Reshaping a nanobody against a cyclic nucleotide-binding domain

The nanobody covers a patch of beta strands and adjoining loops on a cyclic nucleotide-binding domain-containing protein from Rhodobacterales. It is a mixed surface, with aliphatic side chains lying among lysines, aspartates and small polar residues.

Target sequence: MKSKKDINIWDPNEIVYKAGDKSVSAYLVLDGSAEIISADGVKLNSFGPNELFGEASLVLKSDRTVSVVAGPTGLSAKVISSANLRKRLQKDVFLSALVRKLETRLITANQKIDALSQKTKKSK

Starting nanobody sequence: DVQLQESGGGLVQAGGSLRLSCAASGSDSEFHRRGWWRQAPGKEREFVARIDIFGRTVLADSVKGRFTISIDSAENTLALQMNRLKPEDTAVYYCFAVDEERYWGQGTQVTVSS

The predicted pose of the binder on its target:
């Protein structure tokens, strides 16, 4: 990973962060993609330009719940600090509650996907 | 106010070559990624190639060995050398560049006849 100002640049397939890592920032994709990987290694989603990721754990004040890797063309993203994100959310109680509710739903959905993927994989 | 202008498109027979160029104006910023996407009629826009600020390149599997992406240091312009062209390469080719924002050109038509 390399940086220029508040922009981080990852090579193709480079790990952005792992599930369980401390949450210190969110990211806004400028180019390329961020691939979302469950704790069990299942690809859940892909985020492209103008999409935000890494915000869930900042809003919920938790460690990372999923892993993220750079896509096949790499990833460049603007870094959004946890402090700045929290400050903006604190100014609007309704928006903060809405964001928290949506992120909780996504975490639950990711956990259900993990459970279903375990049932469909052949046991060793 | 960044503007990207493609050139070098046109009609070519299968097996032929074209060289696309992309010039940027209106920016003092150095772009950290530049490249090409294409869109055939009735299809989704498709990645072709990109080059980053460190000179590292990525090409789509469908064009590896036939296309080369580069930056012309004399003119500081993005280029796409397209060799051994096939009818399935027929598309509008869009240049893109990224600094703190992502910019697109208007596109240039490439038509490959059989």
């Amino acid at each position: 990973m390399k940086s220029k100002k508040d922009i981080n640049i990852w090579d193709p397939n480079e790990i952005v962060y792992k599930a369980g890592d401390k949450s210190v920032s969110a990211y806004l994709v400028l180019d390329g993609s961020a691939e979302i990987i469950s704790a069990d290694g299942v690809k859940l989603n892909s985020f492209g330009p103008n999409e935000l990721f890494g915000e869930a754990s900042l809003v919920l004040k938790s460690d990372r719940t999923v892993s993220v890797v750079a896509g096949p063309t790499g990833l460049s993203a603007k870094v959004i600090s946890s402090a700045n994100l929290r400050k903006r959310l604190q100014k609007d109680v309704f928006l903060s509650a809405l964001v928290r509710k949506l992120e909780t739903r996504l975490i639950t959905a990711n956990q259900k996907i993990d459970a279903l993927s375990q049932k469909t994989k052949k046991s060793k | 106010d960044v503007q990207l202008q493609e050139s070098g498109g046109g009609l070519v027979q299968a097996g032929g070559s074209l060289r696309l160029s992309c010039a940027a104006s209106g920016s003092d910023s150095e772009f950290h990624r530049r490249g090409w996407w294409r869109q055939a009629p009735g299809k989704e826009r498709e990645f072709v190639a990109r080059i980053d600020i460190f000179g590292r390149t990525v090409l789509a599997d469908s064009v590896k060995g036939r296309f080369t992406i580069s930056i012309d240091s004399a003119e500081n312009t993005l280029a796409l050398q397209m060799n051994r062209l096939k009818p399935e390469d027929t598309a509008v080719y869009y240049c893109f560049a990224v600094d703190e924002e992502r910019y697109w050109g208007q596109g240039t038509q490439v038509t490959v006849s059989s």

Residues are numbered sequentially along each chain, without an antibody numbering scheme. Nothing here is measured in the lab: structures and outcomes alike are computed predictions. Each variant is made by swapping residues in the parent, the best nanobody so far.

The variant with His32 to Ala and Ile53 to Tyr is predicted to bind more tightly than the starting design. In CDR1, His32 lies against target Ile7, Ile9 and Ser76 and hydrogen bonds to the serine, while alanine keeps only the Ile9 contact. In CDR2, Tyr53 rests against target Lys4, which isoleucine hardly reaches, and binder Arg50 gains a salt bridge to target Asp11. A ring suits the long aliphatic stem of a lysine, though either swap could be responsible. Both are carried forward.

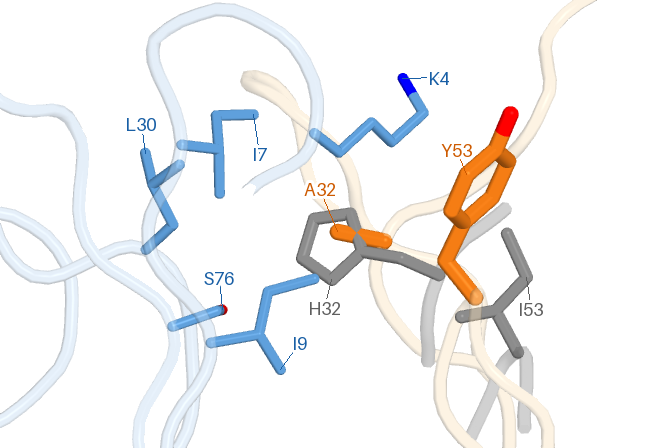
His32 to Ala and Ile53 to Tyr, with old side chains gray, new ones orange, and target residues including Lys4, Ile7, Ile9 and Ser76 blue. Dashes in these pictures mark polar contacts in a single prediction; a bond that most other predictions lack is treated as absent in the text.

The predicted outcome of Phe31 to Tyr with Tyr53 to Phe is a large loss of binding. In the parent, Phe31 grazes target Lys4 and Tyr53 leans on it. The swaps merely add a hydroxyl to one ring and remove it from the other, yet the variant cannot be placed reliably on the target, so there are no contacts to explain the loss. The parent stays.

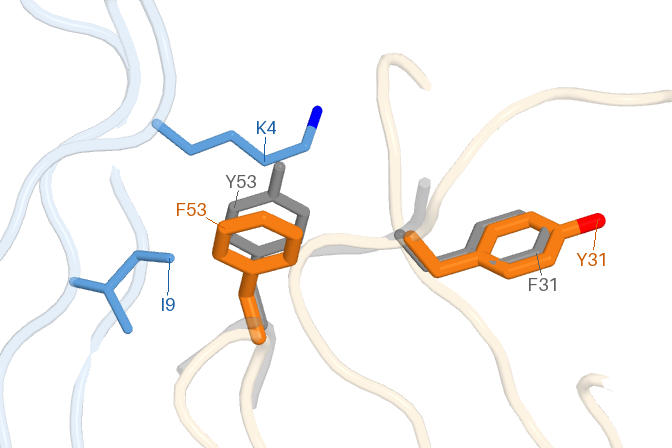
Phe31 to Tyr and Tyr53 to Phe, laid onto the parent's pose beside target Lys4 and Ile9.

For this binder, Arg33 to Val is predicted to help binding. Arginine makes a salt bridge to target Asp31 and a hydrogen bond to the backbone of target Thr73, whereas valine only brushes target Ile9, Asp31 and Ser76. Around it, binder Arg50 moves its salt bridge from target Asp11 to Asp31, and binder Ala32 settles against target Ile7. The smaller residue may let its neighbours seat better, outweighing the lost polar bonds. Val33 is kept.

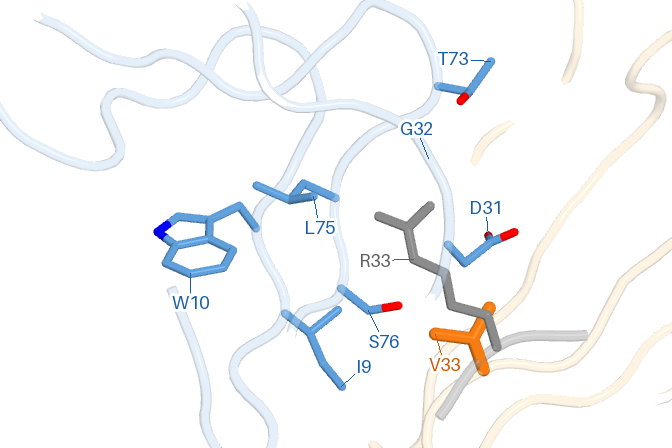
Arg33 to Val among target Ile9, Asp31, Thr73 and Ser76.

With Tyr53 to Trp, Arg56 to Tyr and Phe96 to Trp, the result is modelled as a looser binder than the parent. Trp53 still meets target Lys4, and Trp96 in CDR3 reaches target Leu30 as well as Asp31. Tyr56 stays against target Asp11 but lacks the arginine's salt bridge to it, its hydrogen bond to the target Ile9 backbone and its contact with target Lys2. The extra aromatic surface may not repay those losses, and the swaps are dropped.

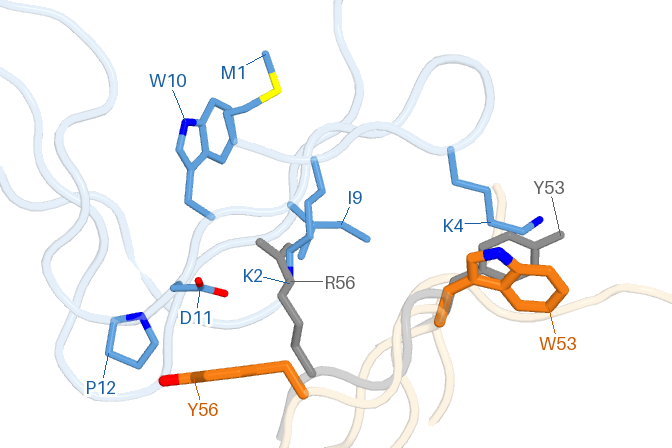
Arg56 to Tyr and Tyr53 to Trp near target Lys2, Lys4, Ile9 and Asp11.

Carrying Val33 to Trp, Asp52 to Tyr and Phe96 to Trp, the nanobody is expected to be a far weaker binder. In the parent, Asp52 touches target Ile9, Phe96 touches target Asp31, and Val33 sits near both target residues. No dependable complex emerges for the variant. All the replacements are larger, so crowding is a reasonable guess, and none is kept.

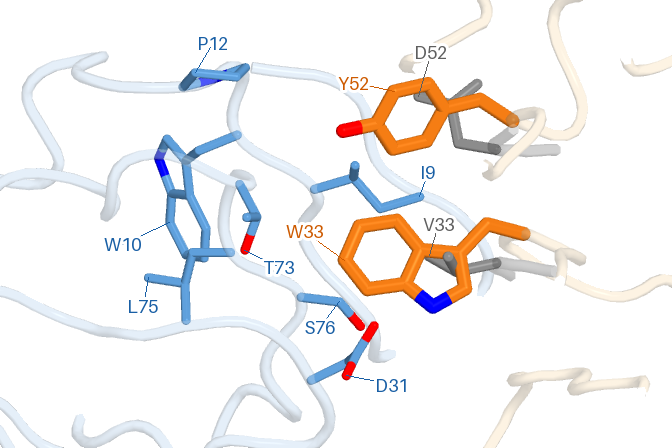
Val33 to Trp and Asp52 to Tyr with target Ile9, Asp31 and Ser76.

Here the swap is Val98 to Leu, and predicted binding is essentially unaffected. Valine in CDR3 contacts target Leu30 and Asp31, while leucine holds only Leu30, and binder Phe54 slips off target Ile9. The longer side chain finds no new partner, and the parent stands.

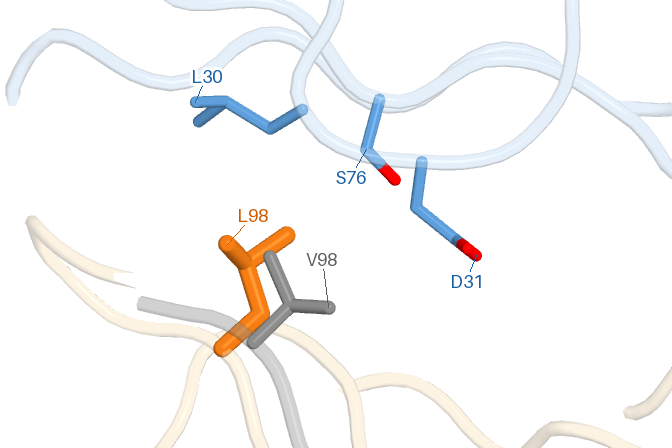
Val98 to Leu beside target Leu30, Asp31 and Ser76.

The variant with Val98 to Ile and Asp99 to Leu is computed to bind more tightly than the parent. Ile98 gives up target Asp31 and spans target Ile7 and Leu30, a good chemical match for an aliphatic residue. Position 99 remains at the fringe before and after. Binder Trp37 gains a hydrogen bond to target Asp31 as Arg50 loses its bridge there, and binder Glu100 gains a backbone hydrogen bond with target Lys78. Better packing or removal of the charge could each contribute, and both swaps are kept.

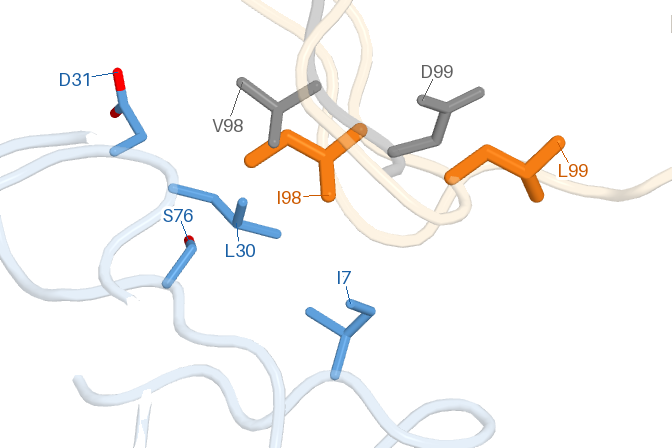
Val98 to Ile and Asp99 to Leu near target Ile7, Leu30 and Asp31.

The outcome of Phe54 to Leu, Arg56 to Ala and Val58 to Leu is a predicted gain in binding. Leu54 keeps target Lys2 but releases Ser3, and Leu58 covers target Pro12 and Thr73 as valine does. Ala56 gives up the arginine's bonds to target Asp11 and the Ile9 backbone, but binder Arg50 now pairs with Asp11. That handover may be why Arg56 is dispensable here. All three swaps pass into the parent.

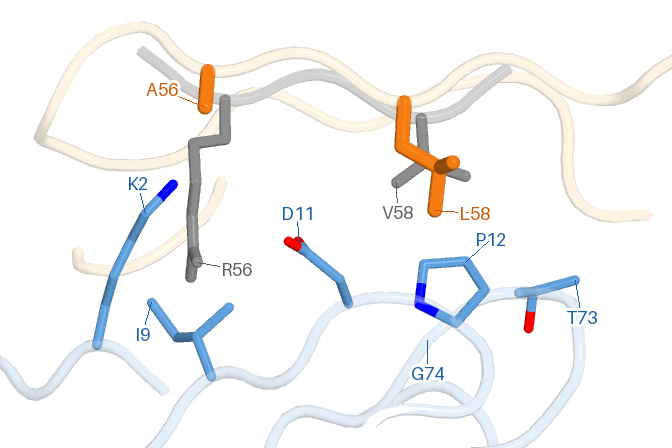
Val58 to Leu and Arg56 to Ala with target Lys2, Asp11, Pro12 and Thr73.

For this binder, combining Glu30 to Pro, Leu54 to Phe and Glu100 to Asp greatly hinders predicted binding. Pro30 still touches target Lys4 but cannot form the glutamate's salt bridge. Phe54 regains target Ser3, and Asp100 preserves the backbone bond with target Lys78. Meanwhile the unchanged binder Tyr53 loses its hold on target Ser3 and Ile9, which together with the missing charge pair may explain the drop. The parent is retained.

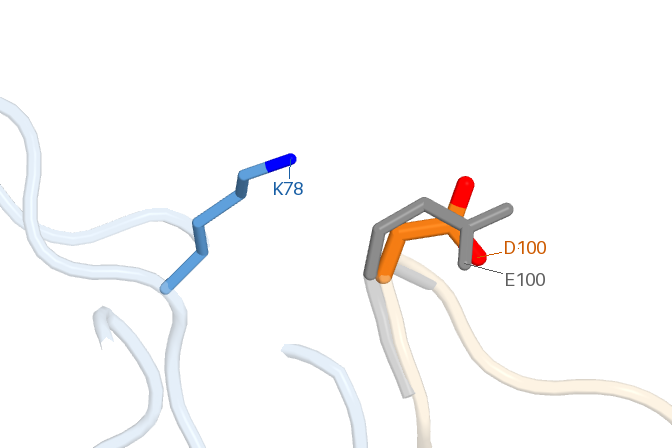
Glu100 to Asp beside target Lys78.

With Phe31 to Ile and Arg50 to Trp, the nanobody is modelled as a much looser binder. Phe31 only skims target Lys4, but Arg50 bonds to both the target Trp10 backbone and Asp11. The variant has no trustworthy docked structure. Replacing that charged anchor with a bulky neutral ring is the likelier cause, though it is not tested alone. Neither swap is kept.

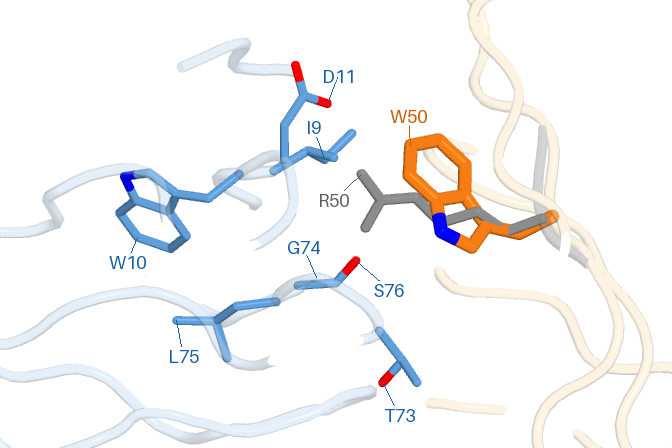
Arg50 to Trp, laid onto the parent's pose near target Trp10, Asp11 and Thr73.

Carrying Phe96 to Leu, the nanobody is predicted to be a far weaker binder than the parent. Leucine still touches target Asp31, but binder Arg102 no longer rests against that residue, and binder Arg50 trades its salt bridge with target Asp11 for a bond to the target Thr73 backbone. The phenyl ring may therefore help set how the wider interface sits. Phe96 stays.

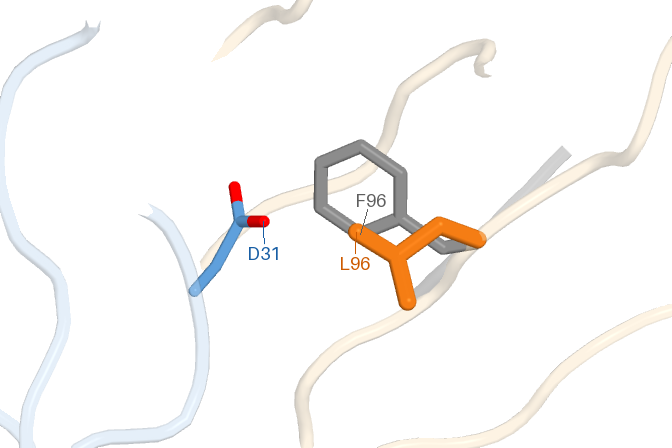
Phe96 to Leu against target Asp31.

Here Val33 to Asn and Phe96 to Tyr are examined, and computed binding is sharply diminished. Asn33 keeps the contact with target Ile9 and adds a hydrogen bond to target Ser76, while Tyr96 stays on target Asp31 and hydrogen bonds to it. Binder Arg50, however, again loses its bridge to target Asp11. Polar groups must shed water to enter an interface, and the new bonds may not cover that cost. The variant is set aside.

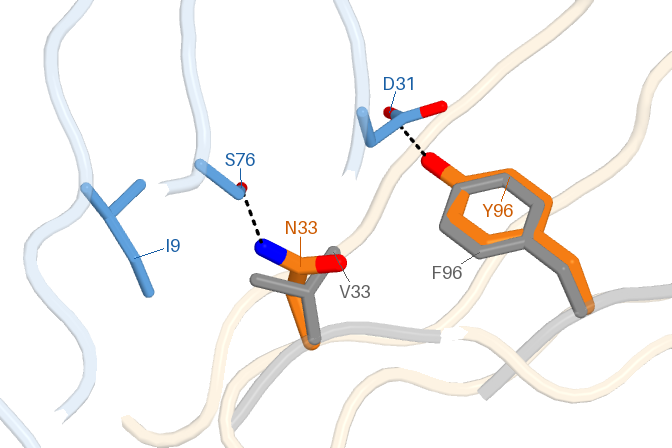
Val33 to Asn and Phe96 to Tyr with target Ile9, Asp31 and Ser76.

The variant with Arg50 to Leu and Asp52 to Gln is expected to bind much less tightly. In the parent these CDR2 residues form salt bridges with target Asp11 and Lys2, respectively. The variant finds no convincing placement, plausibly because neutral side chains can make neither bridge. The charged pair stays.

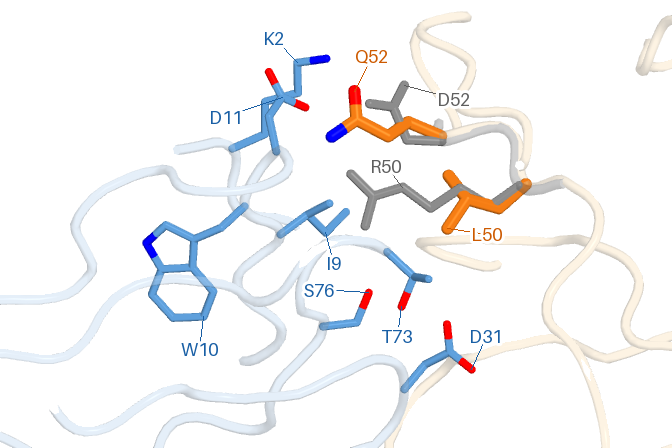
Arg50 to Leu and Asp52 to Gln, laid onto the parent's pose near target Lys2, Trp10 and Asp11.

The outcome of Arg102 to Lys is no real change in predicted binding. Lysine in CDR3 reproduces the salt bridge to target Asp31, the hydrogen bond to the target Leu30 backbone and the packing against both, losing only target Pro49. A long, positive side chain seems sufficient here. With nothing gained, the parent keeps arginine.

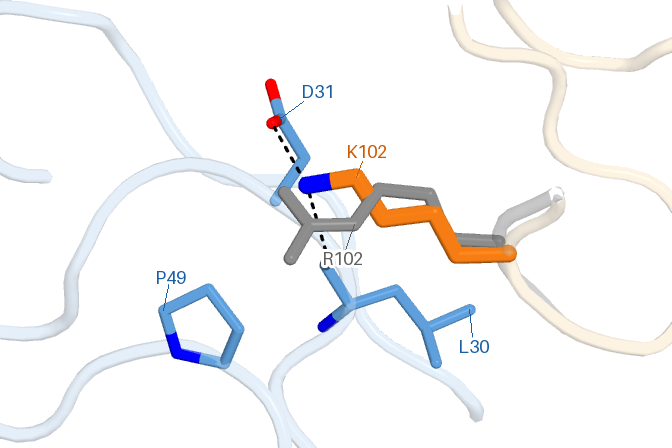
Arg102 to Lys beside target Leu30, Asp31 and Pro49.

For this binder, Tyr53 to Ile, Leu58 to Phe and Ile98 to Thr together are predicted to hinder binding severely. The parent has Tyr53 over target Ser3, Lys4 and Ile9, Leu58 on target Pro12 and Thr73, and Ile98 on target Ile7 and Leu30. Separate packing sites thus change at once, and the modelled complex is too uncertain to show which matters most. The parent stands.

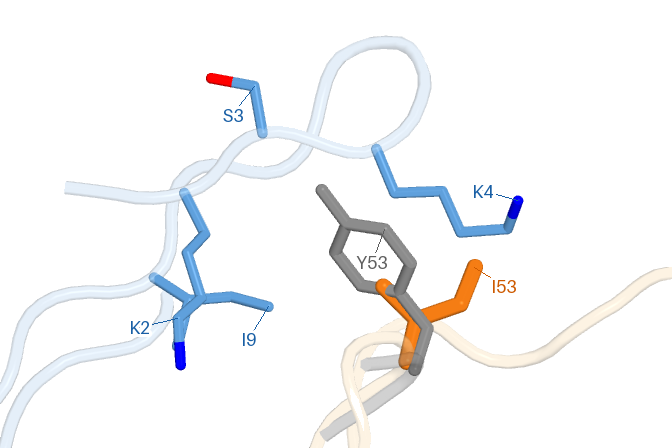
Tyr53 to Ile, laid onto the parent's pose by target Ser3, Lys4 and Ile9.

With Asp52 to Gln and Tyr53 to Glu, the result is computed to be a far looser binder. Gln52 touches target Ile9 in place of the salt bridge to target Lys2. Glu53 gains a salt bridge to target Lys4 but loses the tyrosine's hydrogen bond to the target Ser3 backbone and its packing on Ser3 and Ile9. Binder Leu54 also leaves target Lys2. The new charge pair apparently cannot replace all this, and both swaps are dropped.

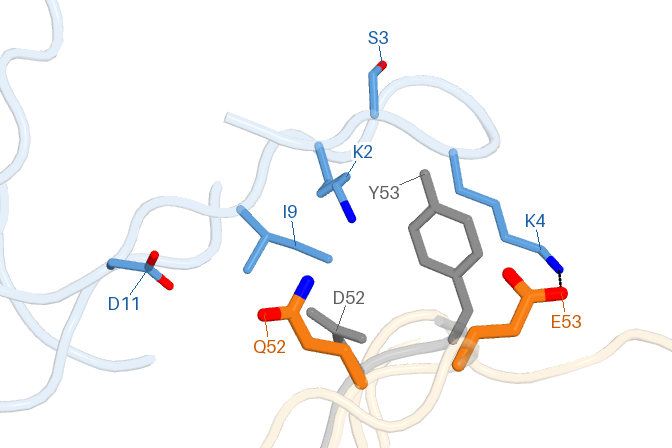
Asp52 to Gln and Tyr53 to Glu with target Lys2, Ser3, Lys4 and Ile9.

Carrying Val33 to Glu and Ile98 to Pro, the nanobody is expected to be a much weaker binder. The parent's Val33 rests on target Ile9, and its Ile98 on target Ile7 and Leu30. No reliable arrangement is found for the variant. A charge beside a hydrophobic patch could be costly, as could a proline constraining CDR3, and neither is kept.

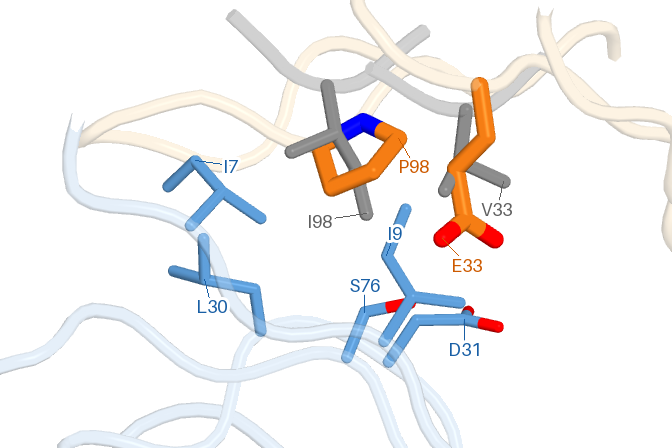
Val33 to Glu and Ile98 to Pro, laid onto the parent's pose near target Ile7, Ile9, Leu30 and Asp31.

The best design overall carries His32 to Ala, Arg33 to Val, Ile53 to Tyr, Phe54 to Leu, Arg56 to Ala, Val58 to Leu, Val98 to Ile and Asp99 to Leu. It is predicted to bind far better than the start, with a confidently modelled interface.

Final sequence: DVQLQESGGGLVQAGGSLRLSCAASGSDSEFAVRGWWRQAPGKEREFVARIDYLGATLLADSVKGRFTISIDSAENTLALQMNRLKPEDTAVYYCFAILEERYWGQGTQVTVSS

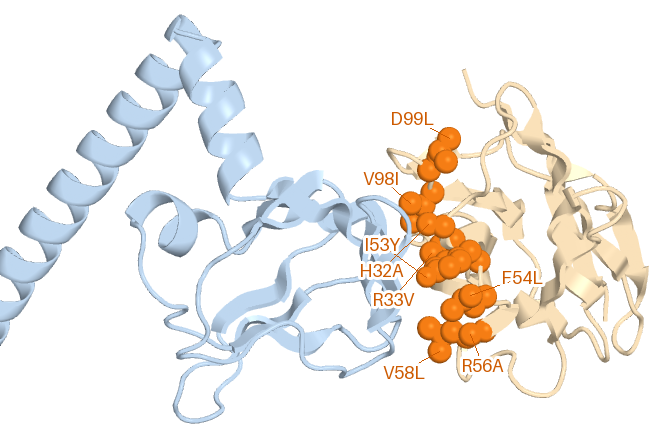
The whole final complex, with the target pale blue, the binder pale orange and side chains that differ from the start as orange spheres.

The predictions favor modestly sized nonpolar residues over the target's Ile7, Ile9 and Leu30, supplied by binder Ala32, Val33 and Ile98, with binder Phe47 and Leu58 covering target Thr73. They favor tyrosine at binder position 53, lying along target Ser3 and Lys4, and phenylalanine at 96, joining binder Trp37 against target Asp31. Around these they favor complementary charges: binder Glu30 with target Lys4, binder Asp52 with target Lys2, binder Arg50 with target Asp11, and arginine or lysine at binder position 102 with target Asp31.

The clearest preferences are valine over arginine at 33 and phenylalanine over leucine at 96, since those swaps are tested alone. The grouped swaps argue more tentatively against bulky or polar residues at 33, neutralizing 50 and 52, replacing Tyr53, and putting proline at 30 or 98. On this surface, an added hydrogen bond or salt bridge is not predicted to pay when the surrounding contacts come apart.